# Editing a minibinder against a MarR-type helix-turn-helix protein

The surface covered by the binder is mostly helical, with a hydrophobic patch in the middle and basic side chains on its flanks. It belongs to an HTH marR-type domain-containing protein from Thermoleophilia, and the binder is a helical miniprotein of 86 residues.

Target sequence: MEADQFSEAMEKFFRAMRRARTRWSGDLEAGGLTAAQHILLVPLLDGQERSVRQLAEGAAVSSPTATRMLDALERDGTIVRRPSQTDRRCVLVALTDAGREALKAGRTAARARRRAIYDRLEPSERADAERILRRLAVLTDETP

Starting binder: SEEEEDRAEAEELYKRMMEIADQAEEKLESQGTDSDILEIVFDVMFDLLDEAEIGLENGTISAEEVEQAAKQMSYLKENYFSYASQ

Backbone model:
């Protein structure tokens, strides 16, 4: 009979997660950047400037498409562009500080939500909850 | 019908997206969670997966659209999650 109570608890948790799914959609775009813009810009997070062509290739879009996206991103203060010192026909792109924060905003929002749930657990529950979640993930993956 | 075939193709492509995400997640776990770049790329991959799933549930996504998302996910996996662990 304890297994029936476990099954009921799982069903209740899954229903809660389903209800939350819509409320939590859009976390990625919390900083105002679309998924396509993330794909274009994430190579710049290592701090190195990259050409428009390198960014376009990395995002699997044409250079004209990348240029239009970068025009909008520059207007929004997300990136800056400048000619290369070694090849002035090459335009180099860098993230601004605001751009870095925009790219990280979704991750920041998601972490804050998980932190809020964690903080509302009883302190005695926290290590057990982590262990049990990790174990349930493994068992779920192993069950056909 | 053409709609049933499109739906079946979209579902097959979604399964490939899930496999790519699983592979990326395994790599991320082996490297830990210290890399902001890898974590952000993984978040993008998961968003693509989630949007495709919602579109399949609602009947609002075509096989062509899922194929584009799968290509983006494959690119991200290949460029950020394929180097050898050391």

Nothing here is measured: the structures are predictions, and each outcome comes from a computed assessment of their interfaces.

At the start, the binder's second helix lays Ile37, Ile40, Val41 and Val44 across the target, with Val44 against target Leu28, His38 and Ile39. Binder Asp36, Glu39 and Glu57 form salt bridges to target Lys104, Arg107 and Arg21, respectively. From the binder's third helix, Gln72 and Leu76 meet target Ile39, and Tyr80 meets target Val42. Each mutant is made from, and compared with, the best design so far, called the template.

1. The mutant D47E, E53R, Y80K ranks about level with the template. Binder Glu47 rests on target Leu28 as the aspartate does, Arg53 has no lasting partner, and Lys80 gives up the tyrosine's contact with target Val42. The binder shifts, losing some packing but bringing its Ile40 onto target Leu45 and its Leu48 onto target Ile39. The gains and losses may cancel, and the template stays.

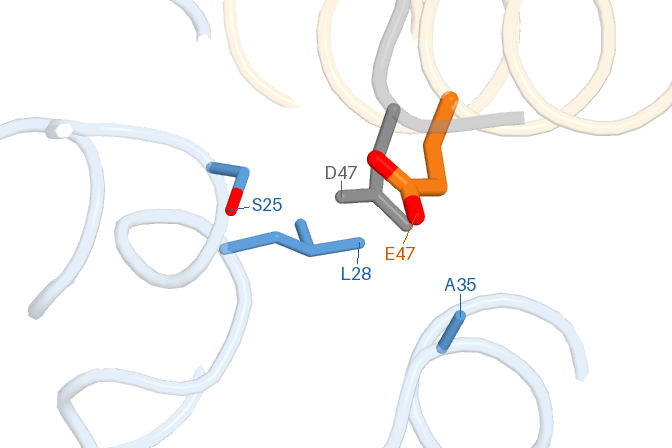
D47E beside target Ser25, Leu28 and Ala35, with the old side chain in gray, the new one in orange and target residues in blue. In every panel, a dashed line is a polar contact in that particular model; the text counts only contacts that most of the models share.

2. Together, D36Y, L76K and Y80I are predicted to be severely damaging and are discarded. No reliable placement of the binder emerges, so only the old contacts offer clues. The edits remove the acid paired with target Lys104, put a charge where leucine covers target Ile39, and take the ring off target Val42. Any of these could contribute.

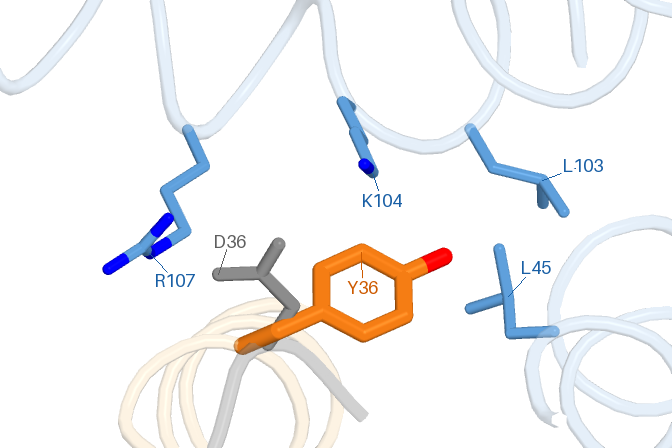
D36Y, superposed on the template's pose, near target Leu45, Lys104 and Arg107.

3. With E39D, V44L and D47Y, predicted affinity is higher, and this mutant becomes the template. On the binder's second helix, Asp39 preserves the salt bridge to target Arg107. Binder Leu44 keeps the valine's partners and also reaches target Val42, while binder Tyr47 extends from target Leu28 to Ala35. Fuller coverage of the hydrophobic patch by larger side chains is the likely explanation, although no edit is tested alone.

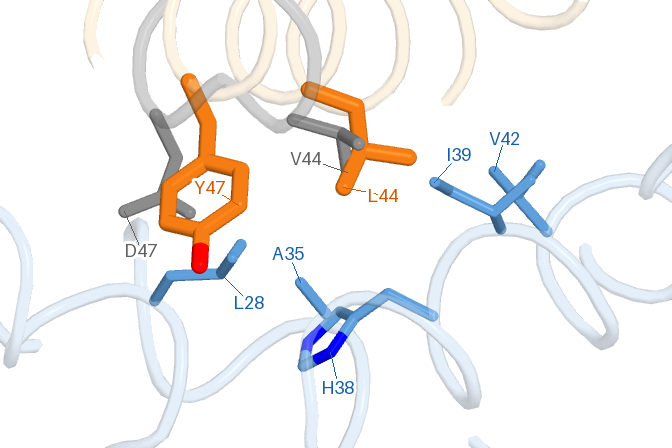
V44L and D47Y with target Leu28, Ala35, His38, Ile39 and Val42.

4. The edits I37V, Q72N and Y75F come out far behind in the prediction and are dropped. The binder's position is now uncertain. In the template, Ile37 lies against target Leu45 and Asp46, whereas binder Gln72 and Tyr75 only graze the surface. Trimming the isoleucine may loosen that end of the second helix, but the shorter amide at position 72 could matter too.

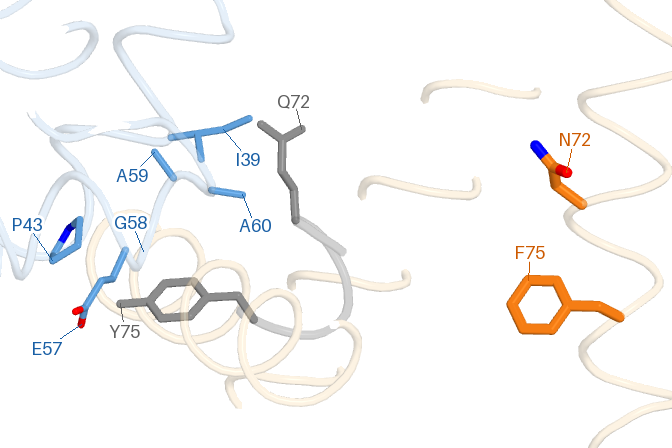
Y75F and Q72N, overlaid on the template's pose, near target Ile39, Pro43 and Glu57 to Ala60.

5. Combining D39E, V66W and A69M leaves predicted affinity essentially unchanged, and the template stands. The binder docks differently, and its Glu39 lacks the aspartate's salt bridge to target Arg107. Positions 66 and 69, on the binder's third helix, make no persistent target contact before or after. The contacts do not explain why the new arrangement does equally well.

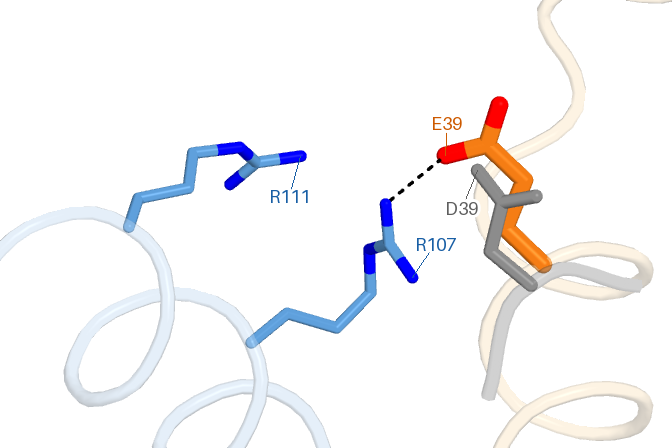
D39E with target Arg107 and Arg111.

6. E57D with Y75F is predicted to be tolerated, with no gain to carry forward. The shorter acid at binder position 57 loses a salt bridge to target Arg18. Binder Phe75 settles against target Glu57, Gly58 and Ala60, a stretch the tyrosine only brushes. Either the effects offset each other or neither matters much in this template.

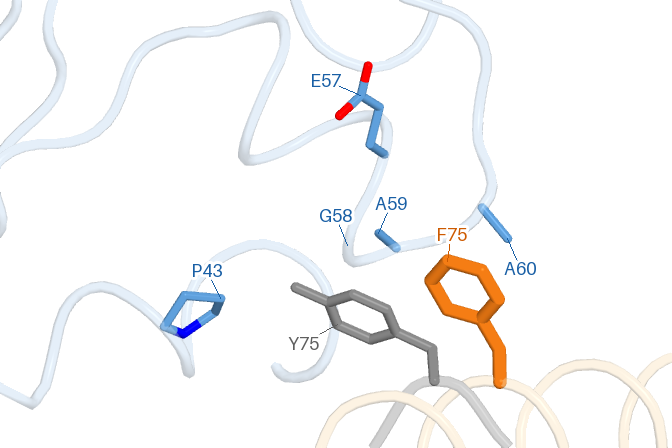
Y75F beside target Pro43 and Glu57 to Ala60.

7. The mutant carrying L44S, E53Q and L76A ranks far lower and is set aside. It has no dependable docked structure. Serine is too small and polar to replace binder Leu44 among target Leu28, His38, Ile39 and Val42, which makes it a natural suspect. However, E53Q also removes the charge that pairs with target Arg21, and L76A shrinks a side chain near target Val42.

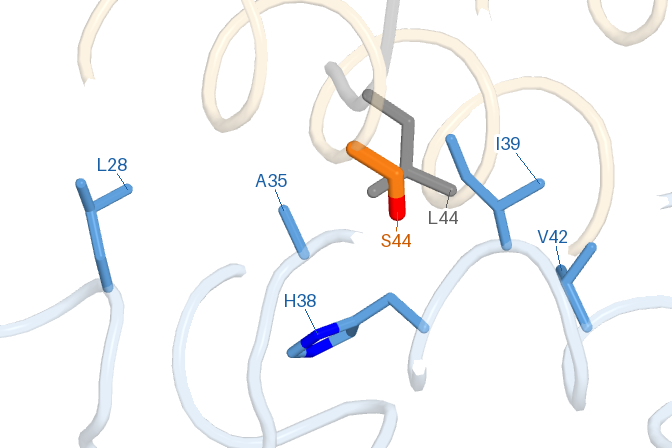
L44S among target Leu28, Ala35, His38, Ile39 and Val42.

8. D39E and F46W come out even with the template in the prediction and are not kept. Binder Glu39 holds on to target Arg107 and adds a salt bridge to target Arg111, while neither ring at binder position 46 engages the target. Either acid seems to serve at position 39, perhaps because an additional exposed ion pair barely repays the cost of displacing water.

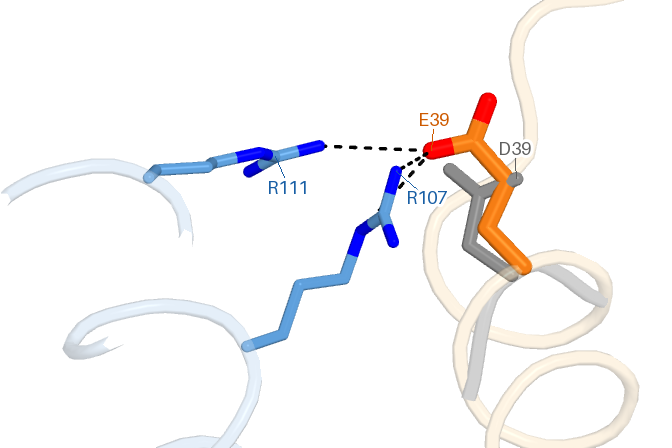
D39E alongside the target's Arg107 and Arg111.

9. For D36N, Y47S and E53S, predicted affinity is much lower, so the template remains. The binder cannot be placed with confidence. Its Tyr47 ring, which covers target Leu28 and Ala35, is gone, as are the acids near target Lys104 and Arg21. Losing hydrophobic cover and charge complementarity at once would plausibly account for the drop.

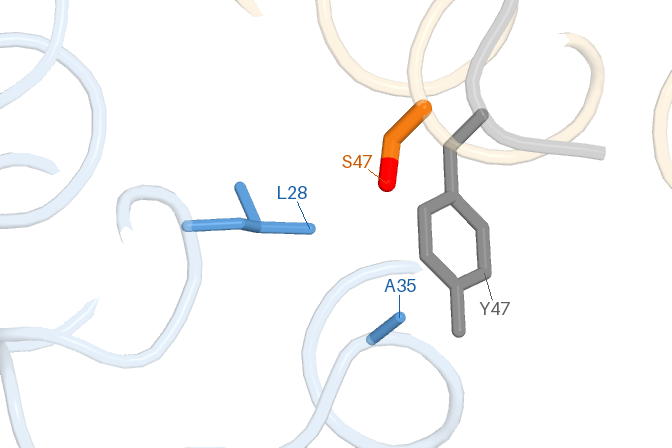
Y47S next to target Leu28 and Ala35.

10. With L48I, K71R and Y80F, the modelled interface improves greatly, and all three edits enter the template. Binder Ile48 touches target Ile39 just as leucine does, and neither Arg71 nor Phe80 of the binder has a steady partner, so the direct contacts explain little. Elsewhere, binder Tyr75 now lies on target Pro43, and binder Leu76 replaces binder Val41 against target Val42. Better seating of the third helix is one possible reading.

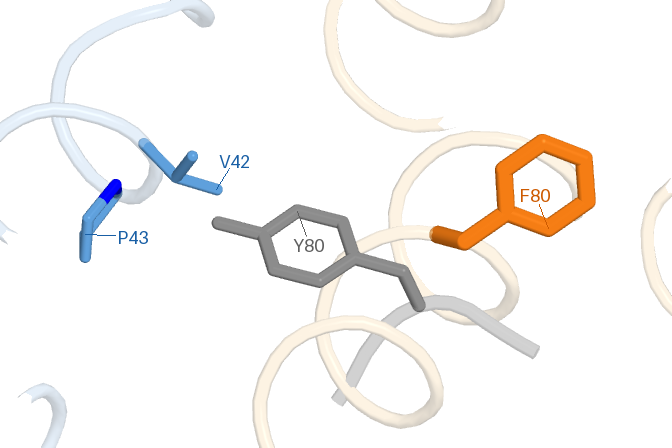
Y80F near target Val42 and Pro43.

11. The pair D43Y and Y47F ranks lower and is not retained. Binder Tyr43 spreads over target Leu28, Gly106, Arg107 and Ala110 but forfeits the aspartate's salt bridge to that arginine. Binder Phe47 keeps the tyrosine's contacts, while binder Leu76 leaves target Val42. The charge at position 43 may be worth more than the added packing, though the missing hydroxyl at 47 cannot be excluded.

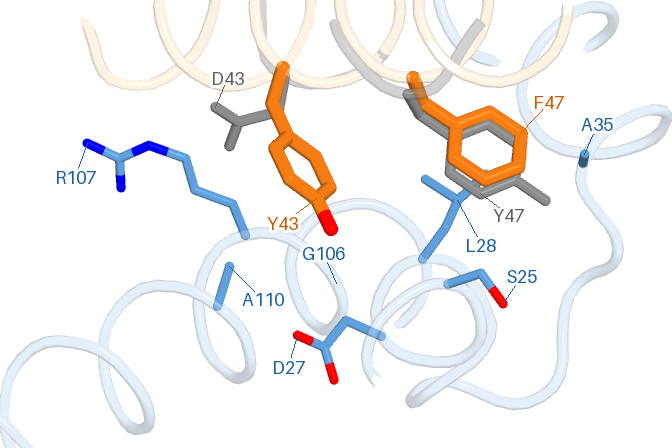
D43Y and Y47F with target Leu28, Ala35, Gly106, Arg107 and Ala110.

12. Introducing L44H and E51Q is predicted to be strongly damaging, and the template is unchanged. Binder His44 keeps the leucine's neighbours, reaches target Val42 and even forms a hydrogen bond to target His38. Binder position 51 only skims target Ser25 in either form. Burying a polar imidazole in this largely hydrophobic site probably costs more than the hydrogen bond returns.

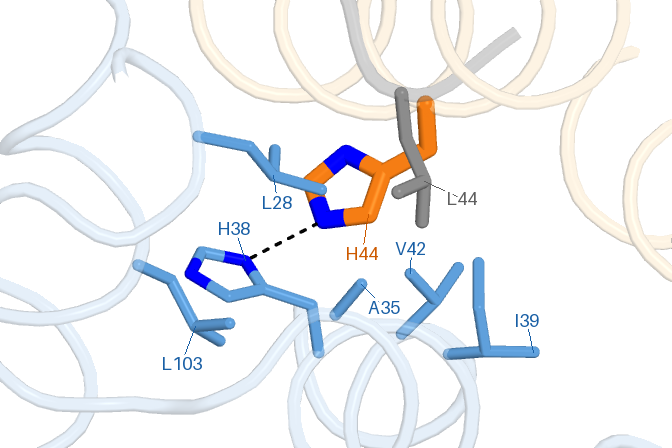
L44H amid target Leu28, His38, Ile39, Val42 and Leu103.

13. After D50W, I54T and Y75L, the modelled interface deteriorates sharply, and the edits are dropped. Binder Trp50 lies along target Arg21, Thr22 and Ser25 without the aspartate's salt bridge, and binder Thr54 loses the isoleucine's hold on the same arginine. On the binder's third helix, Leu75 trades target Pro43 for Ala60, and Gln72 and Leu76 lose packing too. The cost may therefore be shared between both helices.

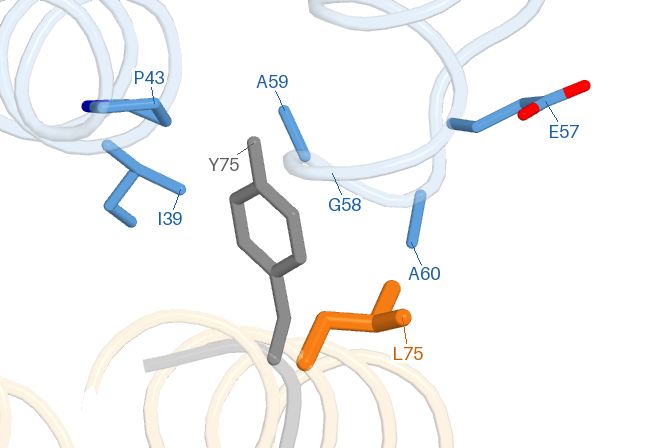
Y75L with target Ile39, Pro43, Gly58 and Ala60.

14. The mutant D39E, I54E, I61L comes out far behind in the prediction and goes no further. The binder adopts another pose, its Glu39 pairing with target Arg19 and Arg23 instead of Arg107, and its position 54 moving from target Arg21 to Arg111. Binder loop position 61 stays out of contact. Since D39E is tolerated in mutants 5 and 8, suspicion falls more on the new acid at 54, which may favor a competing match with the target's arginines.

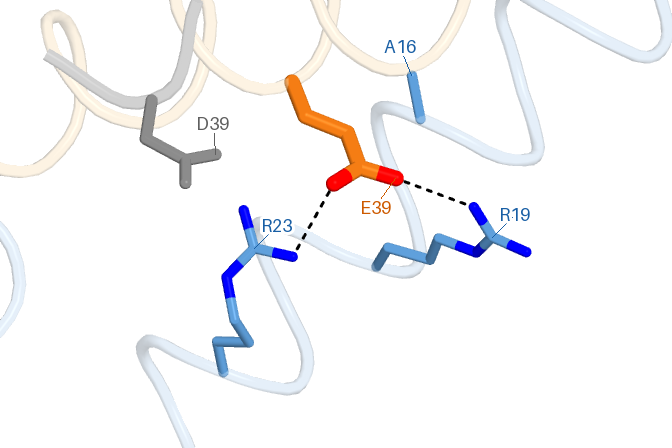
D39E near target Ala16, Arg19 and Arg23, with the template superposed on the mutant's pose.

15. A8G with S35D ranks higher and becomes the template. Neither site contacts the target before or after: position 8 is in the binder's first helix, and 35 is in the loop just ahead of its second. Binder Asp36 gains a salt bridge to target Arg111 and binder Gln68 meets target Ala60, while binder Glu53 releases target Arg21. The effect looks indirect, possibly through helix capping or added negative charge near the basic flank.

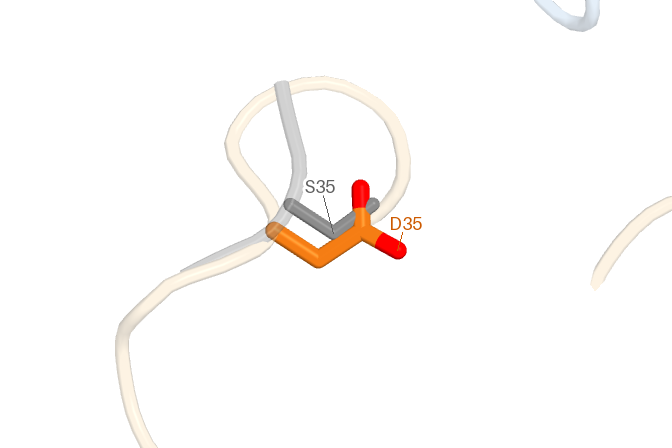
S35D in a binder loop, with no target residue near enough to draw.

16. For I40L, L44F and Y75F, predicted affinity is lower, and the template holds. Each new side chain keeps its predecessor's packing partners, but binder Phe75 cannot make the tyrosine's hydrogen bond to the backbone of target Gln54. Binder Asp36 also loses its salt bridges to target Arg107 and Arg111, perhaps because the reshaped side chains nudge the helix. Y75F is tolerated in mutant 6, but that earlier template has no such hydrogen bond to lose.

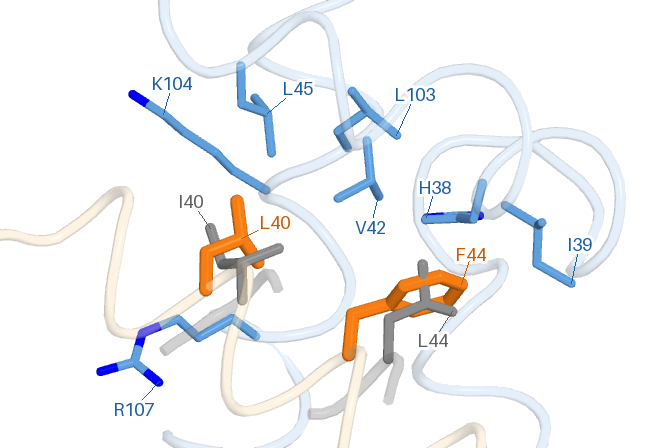
L44F and I40L with target His38, Ile39, Val42, Leu45, Lys104 and Arg107.

17. Y47D, I48L and R71K, all returns to starting residues, rank far lower and are discarded. Binder Asp47 retains target Leu28 but not Ala35, binder Leu48 hardly reaches target Ile39, and binder Lys71 lacks the contact with target Ala60 that arginine makes in this template. The binder shifts, and its Asp36 salt bridges break. This supports the earlier edits as a group without apportioning credit.

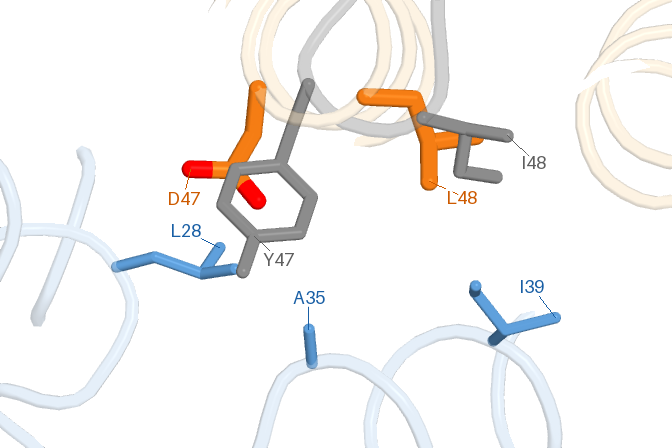
Y47D and I48L beside target Leu28, Ala35 and Ile39.

18. The combination D50E, Q72Y and F80L is predicted to be highly damaging and is not adopted. Binder Glu50 still pairs with target Arg21. Binder Tyr72 keeps a hydrogen bond to the backbone of target Ala59 but no longer packs against that residue, and binder Leu80 misses target Pro43 and Asp46, which Phe80 covers in this template. The pose slides, moving binder Asp36 from the target arginines to Lys104, plausibly because the third helix fits differently.

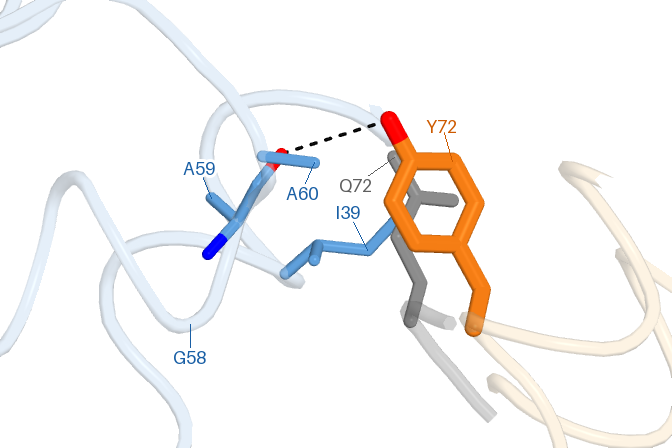
Q72Y near target Ile39, Gly58, Ala59 and Ala60.

The best design overall is mutant 15, which carries A8G, S35D, E39D, V44L, D47Y, L48I, K71R and Y80F. It ranks far higher than the start, and its interface is predicted with confidence.

Final binder: SEEEEDRGEAEELYKRMMEIADQAEEKLESQGTDDDILDIVFDLMFYILDEAEIGLENGTISAEEVEQAARQMSYLKENFFSYASQ

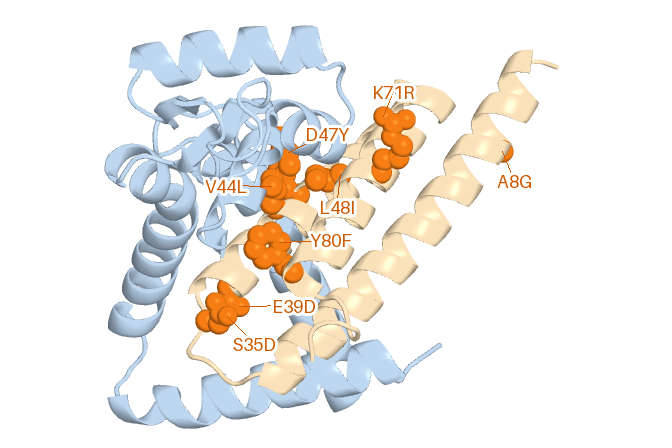
The final complex, with the target in pale blue, the binder in pale orange and side chains that differ from the start as orange spheres.

The predictions favor a binder with a hydrophobic centre and acids on either side, although the edits come in groups, so preferences at single positions are inferences. On the binder's second helix, the centre calls for leucine at 44 among target Leu28, His38, Ile39 and Val42, tyrosine at 47 over target Leu28 and Ala35, and isoleucine at 48 on target Ile39. Isoleucines at 37 and 40 extend this strip to target Leu45. Acids at binder positions 36, 39 and 43 face target Arg107, with the first also reaching Arg111, and an acid at 50 faces target Arg21.

On the binder's third helix, the favored residues combine packing with hydrogen bonds. Gln68, Gln72 and Tyr75 bond to the target backbone at Ala60, Ala59 and Gln54, respectively, while binder Tyr75, Leu76 and Phe80 gather around target Pro43.

The predictions disfavor mutants with a polar or aromatic residue at binder position 44, a small polar one at 47, a new acid at 54, or a bulky ring in place of the acid at 43 or 50. On this surface, added contacts seem to help when the side chain also matches the shape and polarity of its site.